The target was the ferrous iron transporter FeoA-like domain-containing protein from an unclassified Helicobacter.

Target sequence: MTLINAVHGKYYKIDKIDTKNQELINRFMSLGVYEGTVVTPAFETSLKQTYSVYIDGMQVALRRSEAKIIYIEEVVGEAVDNA

Starting antibody Fv, with heavy (HC) and light (LC) chains each numbered sequentially: VH: QVQLQESGAELVRPGASVKLSCKASGYTFTRGSMNWVKQRPGQGLEWIGNIFVGNENINYNQKFKDKATLTVDKSSNTAYIQLSSPTSEDSAVYYCTRTINLRFYWGQGTTLTVSA VL: DIQLTQSPALMSASPGEKVTMTCSASSSVPLFYWYQQKPRSSPKPWIYLTSFLESGVPARFSGSGSGTSYSLTISSMEAEDAATYYCQQANSPPFTFGGGTKLELK

Backbone model:
Amino acid sequence: MTLINAVHGKYYKIDKIDTKNQELINRFMSLGVYEGTVVTPAFETSLKQTYSVYIDGMQVALRRSEAKIIYIEEVVGEAVDNA
Amino acid sequence: QVQLQESGAELVRPGASVKLSCKASGYTFTRGSMNWVKQRPGQGLEWIGNIFVGNENINYNQKFKDKATLTVDKSSNTAYIQLSSPTSEDSAVYYCTRTINLRFYWGQGTTLTVSA
Amino acid sequence: DIQLTQSPALMSASPGEKVTMTCSASSSVPLFYWYQQKPRSSPKPWIYLTSFLESGVPARFSGSGSGTSYSLTISSMEAEDAATYYCQQANSPPFTFGGGTKLELK
């Protein structure tokens, strides 16, 4: 599943980011968005073109086109990785 | 293993600027944010601000915006807080705390004493 | 700024008693944390993201809540649990703390 399917109130670990666009990868890295990052939706799920998530002390706004290439896995009952 | 080693206790005169340090290890320094927290003797905890090392964004608690300056040195994996024009109200323990994957990791704290 | 109000400010419990303390927020704060602090020691991360126990925290501790209302529960008080507990939100800067609940052994 991708970040566009993330449910508010749940926590997710980024599995992969499906792009070879270096400018987009660099933008994601500057926002703390890369594999292994834990995120949670800032708002209830919406059909809007902007997805906001919390990452390590920041609220980060992503376009739908960005969110749909970020693959996630739900973190349930487990300790969140430090890394 | 995330480790945060803060500088040793400081005793300064009022008005003498002071800079406290927090050296990080056990993770990629440019990930996440470094926060600073103040605790006066017998008092609660106050969040001062943070710096997100990856994009260099800084958030200050408005209460501390004219008191504290947050910086980082990526070559030494060290975060700093500089306190301008210290007064007795600035005497406290200062903690650095690291946010990684929505969890906080804490240094041991640095005691600052401002005394004439 | 989001205000966190902890209740009670001071409480005591005998060994074996169930302890519940609360923290209420002035607005919804899904990123919510608890700390334990003993005298002459730094605050220790205790519960993260509402309900996850930090490493080494005894299983008698639990956290719960959502929106604006959060609680920390000790199922059976032990002497080592006497400490001051702080809540914190990391939803929006400034990442404010509650005023603390001091828990004493009766």

Every structure here, and every verdict on whether binding rose, fell or held, was computed rather than measured.

Let's begin with HC Ile100His + LC Pro30Val. What this pair did, basically, was boost predicted binding. In CDR-H3, Ile100 had rested against target Ala83, whereas histidine, with its polar ring, hydrogen-bonded to target Tyr34. In CDR-L1, Pro30 had only grazed target Tyr11 and Tyr54. Valine packed against His8 and Tyr54 and made a backbone hydrogen bond to Tyr11, although HC Leu102 and LC Phe52 lost their packing there. Either substitution could have supplied the gain, and both went into the working design.

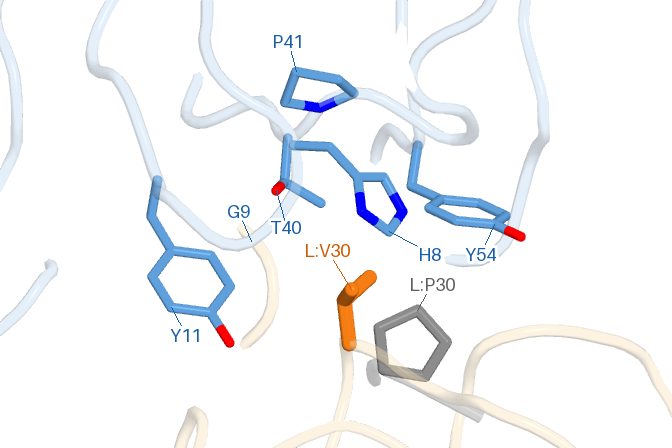
LC Pro30Val near target His8, Tyr11 and Tyr54, with the old side chain gray, the new one orange and target residues blue. Dashes in these pictures mark polar contacts in a single prediction; the text follows the consensus of the predictions, so the two can differ.

Next came HC Thr99Lys + LC Val30Tyr, and there was reason to expect much weaker binding. Thr99 had sat against target Asp56, and Val30 against His8 and Tyr54. With two larger side chains, the antibody could no longer be placed reliably on the target. Crowding was plausible, but there were no trustworthy contacts to check. We kept the working design.

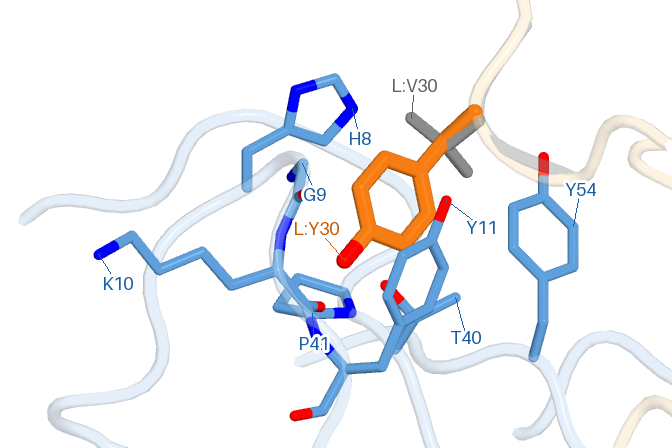
LC Val30Tyr, laid onto the earlier pose, near target His8, Tyr11 and Tyr54.

LC Tyr48Phe + LC Asn91Val seemed not to matter for predicted binding. Framework Tyr48 had brushed target Glu78 and Ala79, while phenylalanine packed against Val80. In CDR-L3, valine lay against target Tyr54 as asparagine had. Dropping these polar groups apparently cost little, but neither substitution was kept.

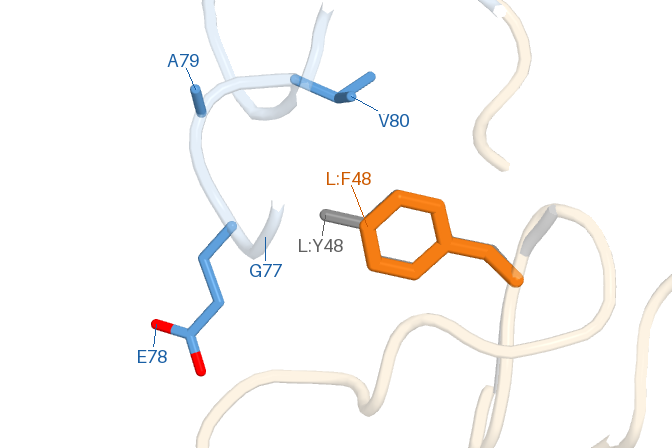
LC Tyr48Phe beside target Glu78, Ala79 and Val80.

With LC Leu49Arg, the models suggested, the antibody might well bind far less avidly. This CDR-L2 position touched target Tyr11 before and after. Elsewhere, HC Leu102 gained Tyr11 but lost Val39 and Thr40, and HC Phe52 lost Gly57. Perhaps a long, charged side chain in place of a compact hydrophobic one shifted how the whole antibody sat. Leucine stayed.

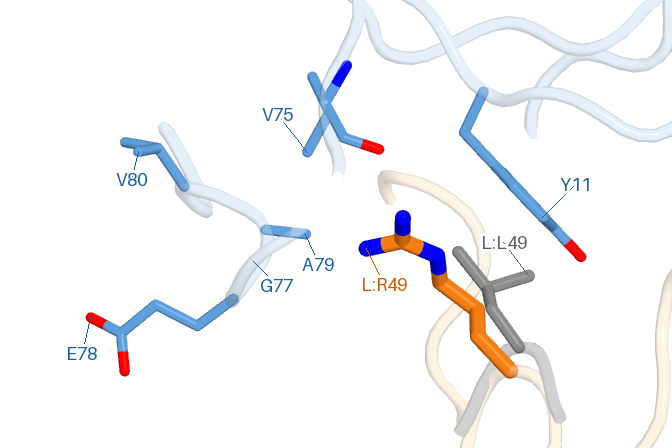
LC Leu49Arg beside target Tyr11 and the stretch from Gly77 to Val80.

What LC Tyr48Asp + LC Phe95Ser did was reduce predicted binding. Tyr48 had lightly touched target Glu78 and Ala79, and Phe95, in CDR-L3, had covered Gly57. Neither small, polar replacement held a steady contact. HC Tyr105 gained a hydrogen bond to target Asp81, but that apparently did not make up for losing the rings, and the pair was dropped.

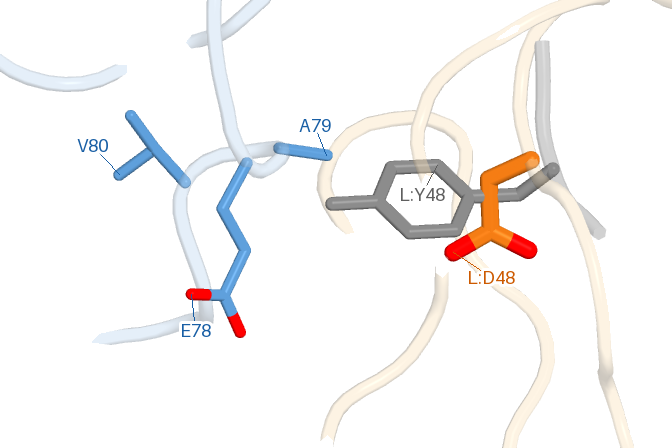
LC Tyr48Asp near target Glu78, Ala79 and Val80.

For HC Thr99Leu, there was reason to expect stronger binding. Leucine packed against target Asp56 just as threonine had, while its neighbor HC His100 switched its hydrogen bond from Tyr34 to Asp56, and LC Phe52 picked up Val75. The larger nonpolar side chain may have filled the space better or repositioned CDR-H3. Leu99 joined the working design.

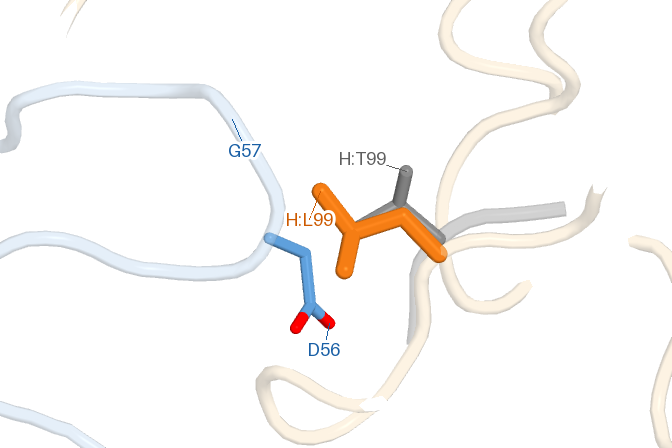
HC Thr99Leu beside target Asp56 and Gly57.

HC Gly32Tyr + LC Tyr48Asp seemed, in the prediction, to hurt binding. In CDR-H1, Gly32 had skimmed target Asp56, and tyrosine added only a glancing touch on Tyr34. Asp48 again made no steady contact, and its charge may have been unwelcome near target Glu78. HC Ser33 and HC His100 also lost their hydrogen bonds to Asp56, so the added bulk may have disturbed that site. We carried neither forward.

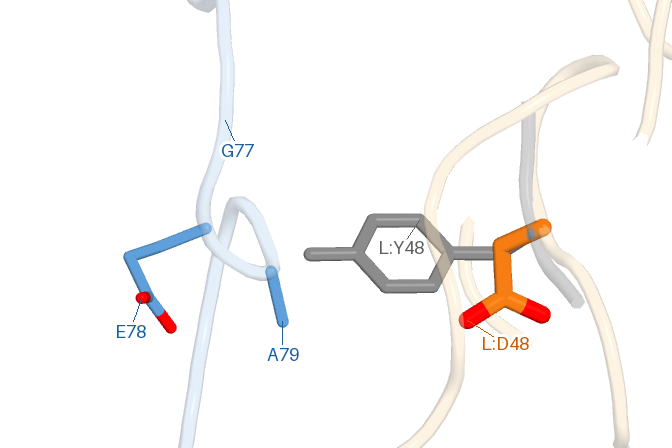
LC Tyr48Asp near target Gly77, Glu78 and Ala79.

With LC Phe32Leu + LC Phe52Arg, the modelled antibody might well bind less avidly. Position 32 had no steady target contact either way, although nearby LC Leu31 lost target Thr40. In CDR-L2, Phe52 had lain along target Val75, Val76 and Gly77, and arginine traded that packing for backbone hydrogen bonds to Val75 and Gly77. Such bonds must compete with water, so they need not bring a gain, though the cost could also have come from position 32. The pair was set aside.

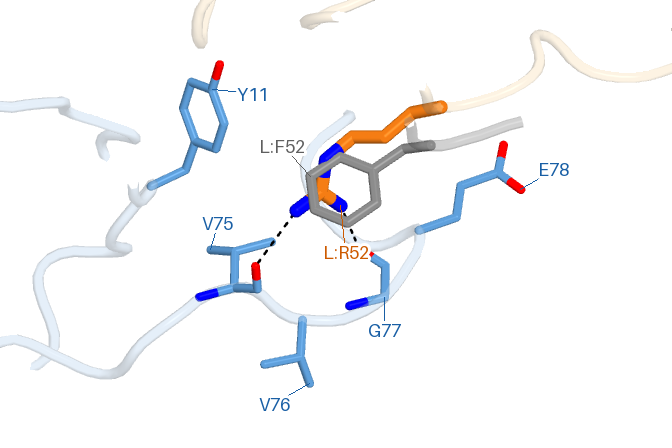
LC Phe52Arg beside target Val75, Val76 and Gly77.

What HC Phe52Leu + LC Phe95Tyr did, basically, was leave predicted binding about where it was. In CDR-H2, leucine preserved phenylalanine's packing on target Gly57 and Met58, suggesting that hydrophobic bulk sufficed. Tyr95 touched Gly57 more lightly than Phe95 had, and HC Ser33 lost its bond to Asp56, with no evident penalty. The working design stood.

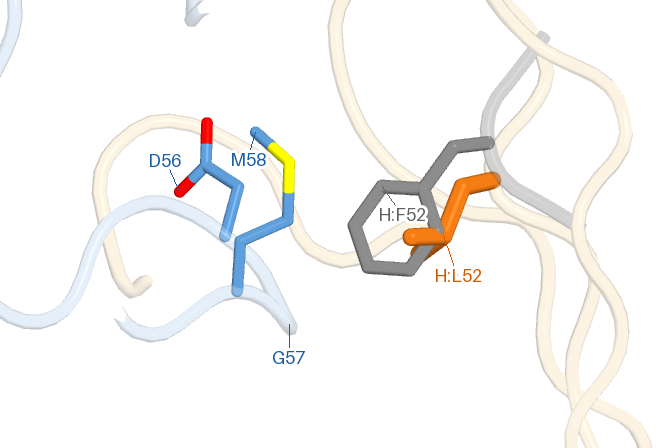
HC Phe52Leu beside target Asp56, Gly57 and Met58.

With HC Ser33His + HC Leu99Lys, there was reason to expect far weaker binding. Ser33 had hydrogen-bonded to the backbone of target Asp56, and Leu99 had packed against the same residue. Afterward, no reliable binding arrangement emerged. You might have expected lysine to pair with that aspartate, yet both designs carrying Lys99 lacked a dependable pose. It was never tested alone, so it remained only a suspect. Neither substitution was retained.

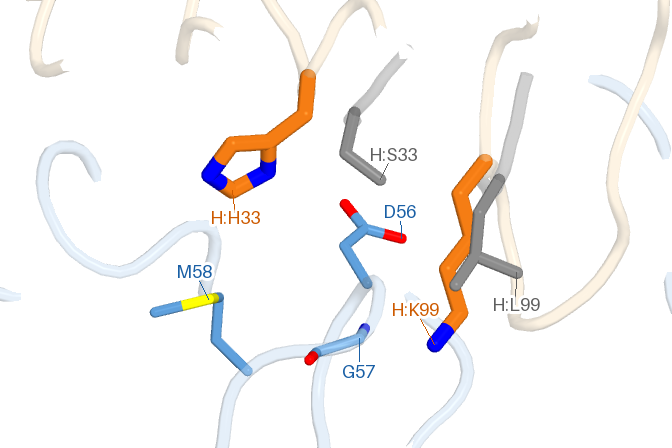
HC Ser33His + HC Leu99Lys near target Asp56, Gly57 and Met58.

LC Phe52Leu on its own seemed to make little difference to computed binding. Leucine kept target Gly77 but gave up Val75 and Val76, which suggested that the ring's wider reach was dispensable. With nothing gained, phenylalanine stayed.

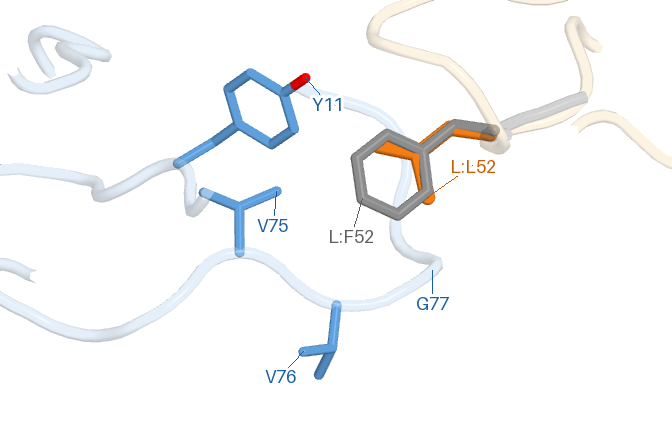
LC Phe52Leu beside target Val75, Val76 and Gly77.

With HC Gly54Pro + LC Asn91Asp, the prediction was that the antibody might well bind more avidly. Gly54 had made no steady contact, while proline packed against the target helix at Ser30. Around it, HC Asn55 gained a bond to the Ser30 backbone, HC Phe52 moved from Gly57 to Leu31, and HC Asn57 met Met58. Proline may have stiffened CDR-H2 in a useful shape, even as HC His100 lost its bond to Asp56. Asp91 simply lay against target Tyr54 as asparagine had. Their shares could not be separated, and both entered the working design.

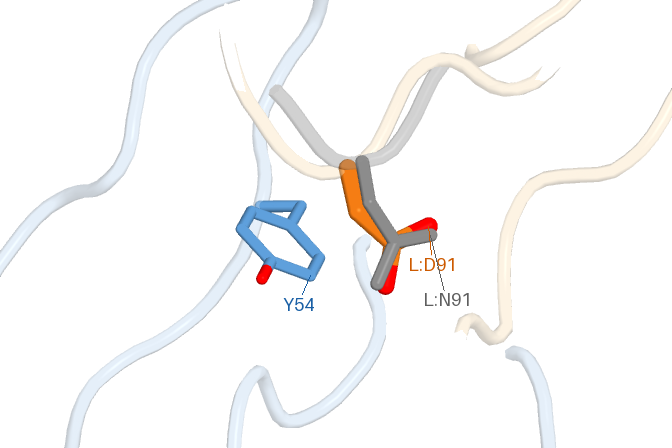
LC Asn91Asp beside target Tyr54.

What HC Asn101Ser + LC Tyr48Trp did was leave expected binding roughly unchanged. In CDR-H3, serine kept asparagine's hydrogen bonds to target Val38 and Asp56 but lost Gly36 and Thr37. Tyr48, by now packed and hydrogen-bonded at target Val80, gave way to a tryptophan resting on Ala79, and HC Arg103 lost its bond to Val80. The contacts did not explain why these losses cost so little. We left the working design alone.

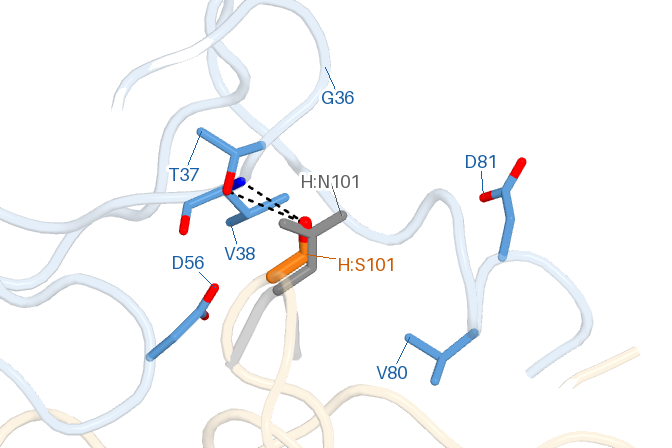
HC Asn101Ser near target Gly36, Thr37, Val38 and Asp56.

For HC His100Ile + LC Phe32Gly, there was reason to expect much weaker binding. His100 had bonded to target Tyr34 and packed against Ala83, whereas isoleucine merely brushed Asp56. HC Asn101 and HC Arg103 lost backbone partners too. LC position 32 again had no steady contact, but removing its ring may have taken away internal support, so the loss could not be pinned on the histidine alone. Both substitutions were discarded.

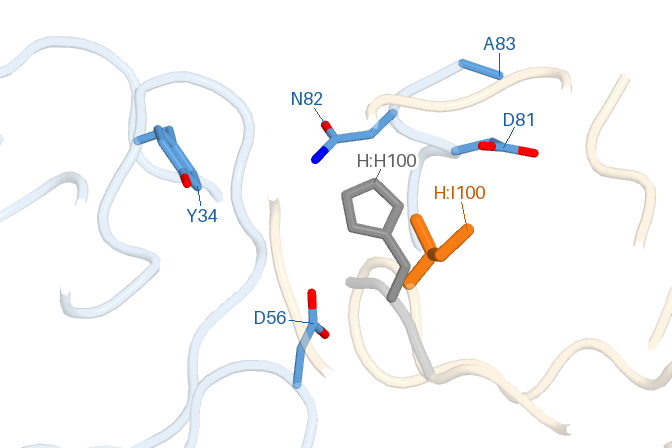
HC His100Ile near target Tyr34, Asp56 and Ala83.

HC Leu99Tyr + LC Phe52Val seemed to hurt modelled binding. Tyrosine kept target Asp56 and reached Gly57 as well, while valine retained phenylalanine's contact with Gly77. However, HC Asn55 lost its bond to Ser30, HC His100 exchanged Tyr34 for Asp56, and HC Asn101 lost Thr37. A ring at position 99 may have pushed the surrounding loops out of place. This pair was not kept.

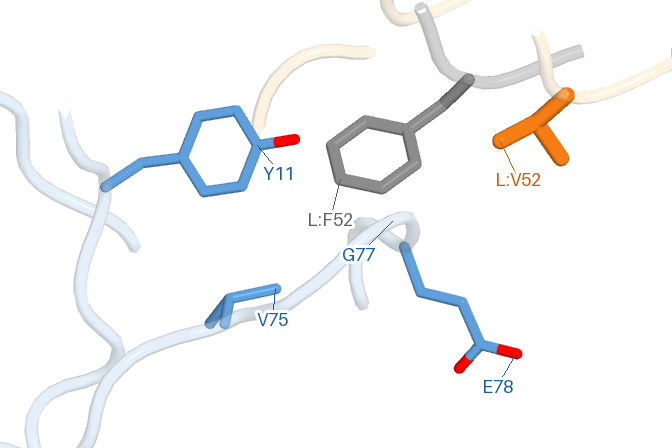
LC Phe52Val near target Tyr11, Val75 and Gly77.

The best design overall therefore carried HC Gly54Pro + HC Thr99Leu + HC Ile100His + LC Pro30Val + LC Asn91Asp. It had a confidently modelled interface and was predicted to bind far better than the start.

Final sequences: VH: QVQLQESGAELVRPGASVKLSCKASGYTFTRGSMNWVKQRPGQGLEWIGNIFVPNENINYNQKFKDKATLTVDKSSNTAYIQLSSPTSEDSAVYYCTRLHNLRFYWGQGTTLTVSA VL: DIQLTQSPALMSASPGEKVTMTCSASSSVVLFYWYQQKPRSSPKPWIYLTSFLESGVPARFSGSGSGTSYSLTISSMEAEDAATYYCQQADSPPFTFGGGTKLELK

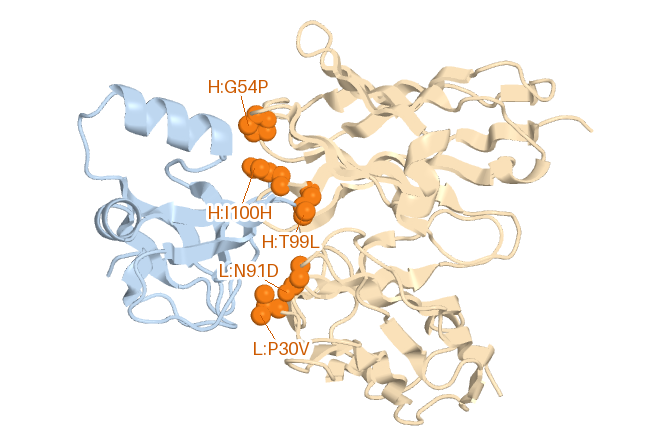
The whole final complex, with the target pale blue, the antibody pale orange and side chains that differ from the start as orange spheres.

So what did this target want? The predictions favored a heavy chain fitted closely around target Asp56, with a small HC Ser33, an aliphatic HC Leu99, and backbone hydrogen bonds from HC 101 and 102. Alongside, they favored a polar ring at HC 100 for target Tyr34, a hydrophobic HC Leu102 against the strand from Val38 to Thr40, and HC Pro54 and Asn55 at Ser30. On the light chain, they favored compact hydrophobic residues, with Val30 at target His8 and Tyr54 and Leu49 at Tyr11, plus aromatic rings at 48 and 95 for Val80 and Gly57. Position 52 tolerated leucine in either chain, and LC 91 accepted asparagine, valine or aspartate.

The clearest thing to avoid was arginine at LC 49. With less certainty, because they came in pairs, the predictions also disfavored lysine or tyrosine at HC 99, extra bulk at HC 32, HC 33 or LC 30, aspartate at LC 48, arginine at LC 52, and loss of the ring at LC 32.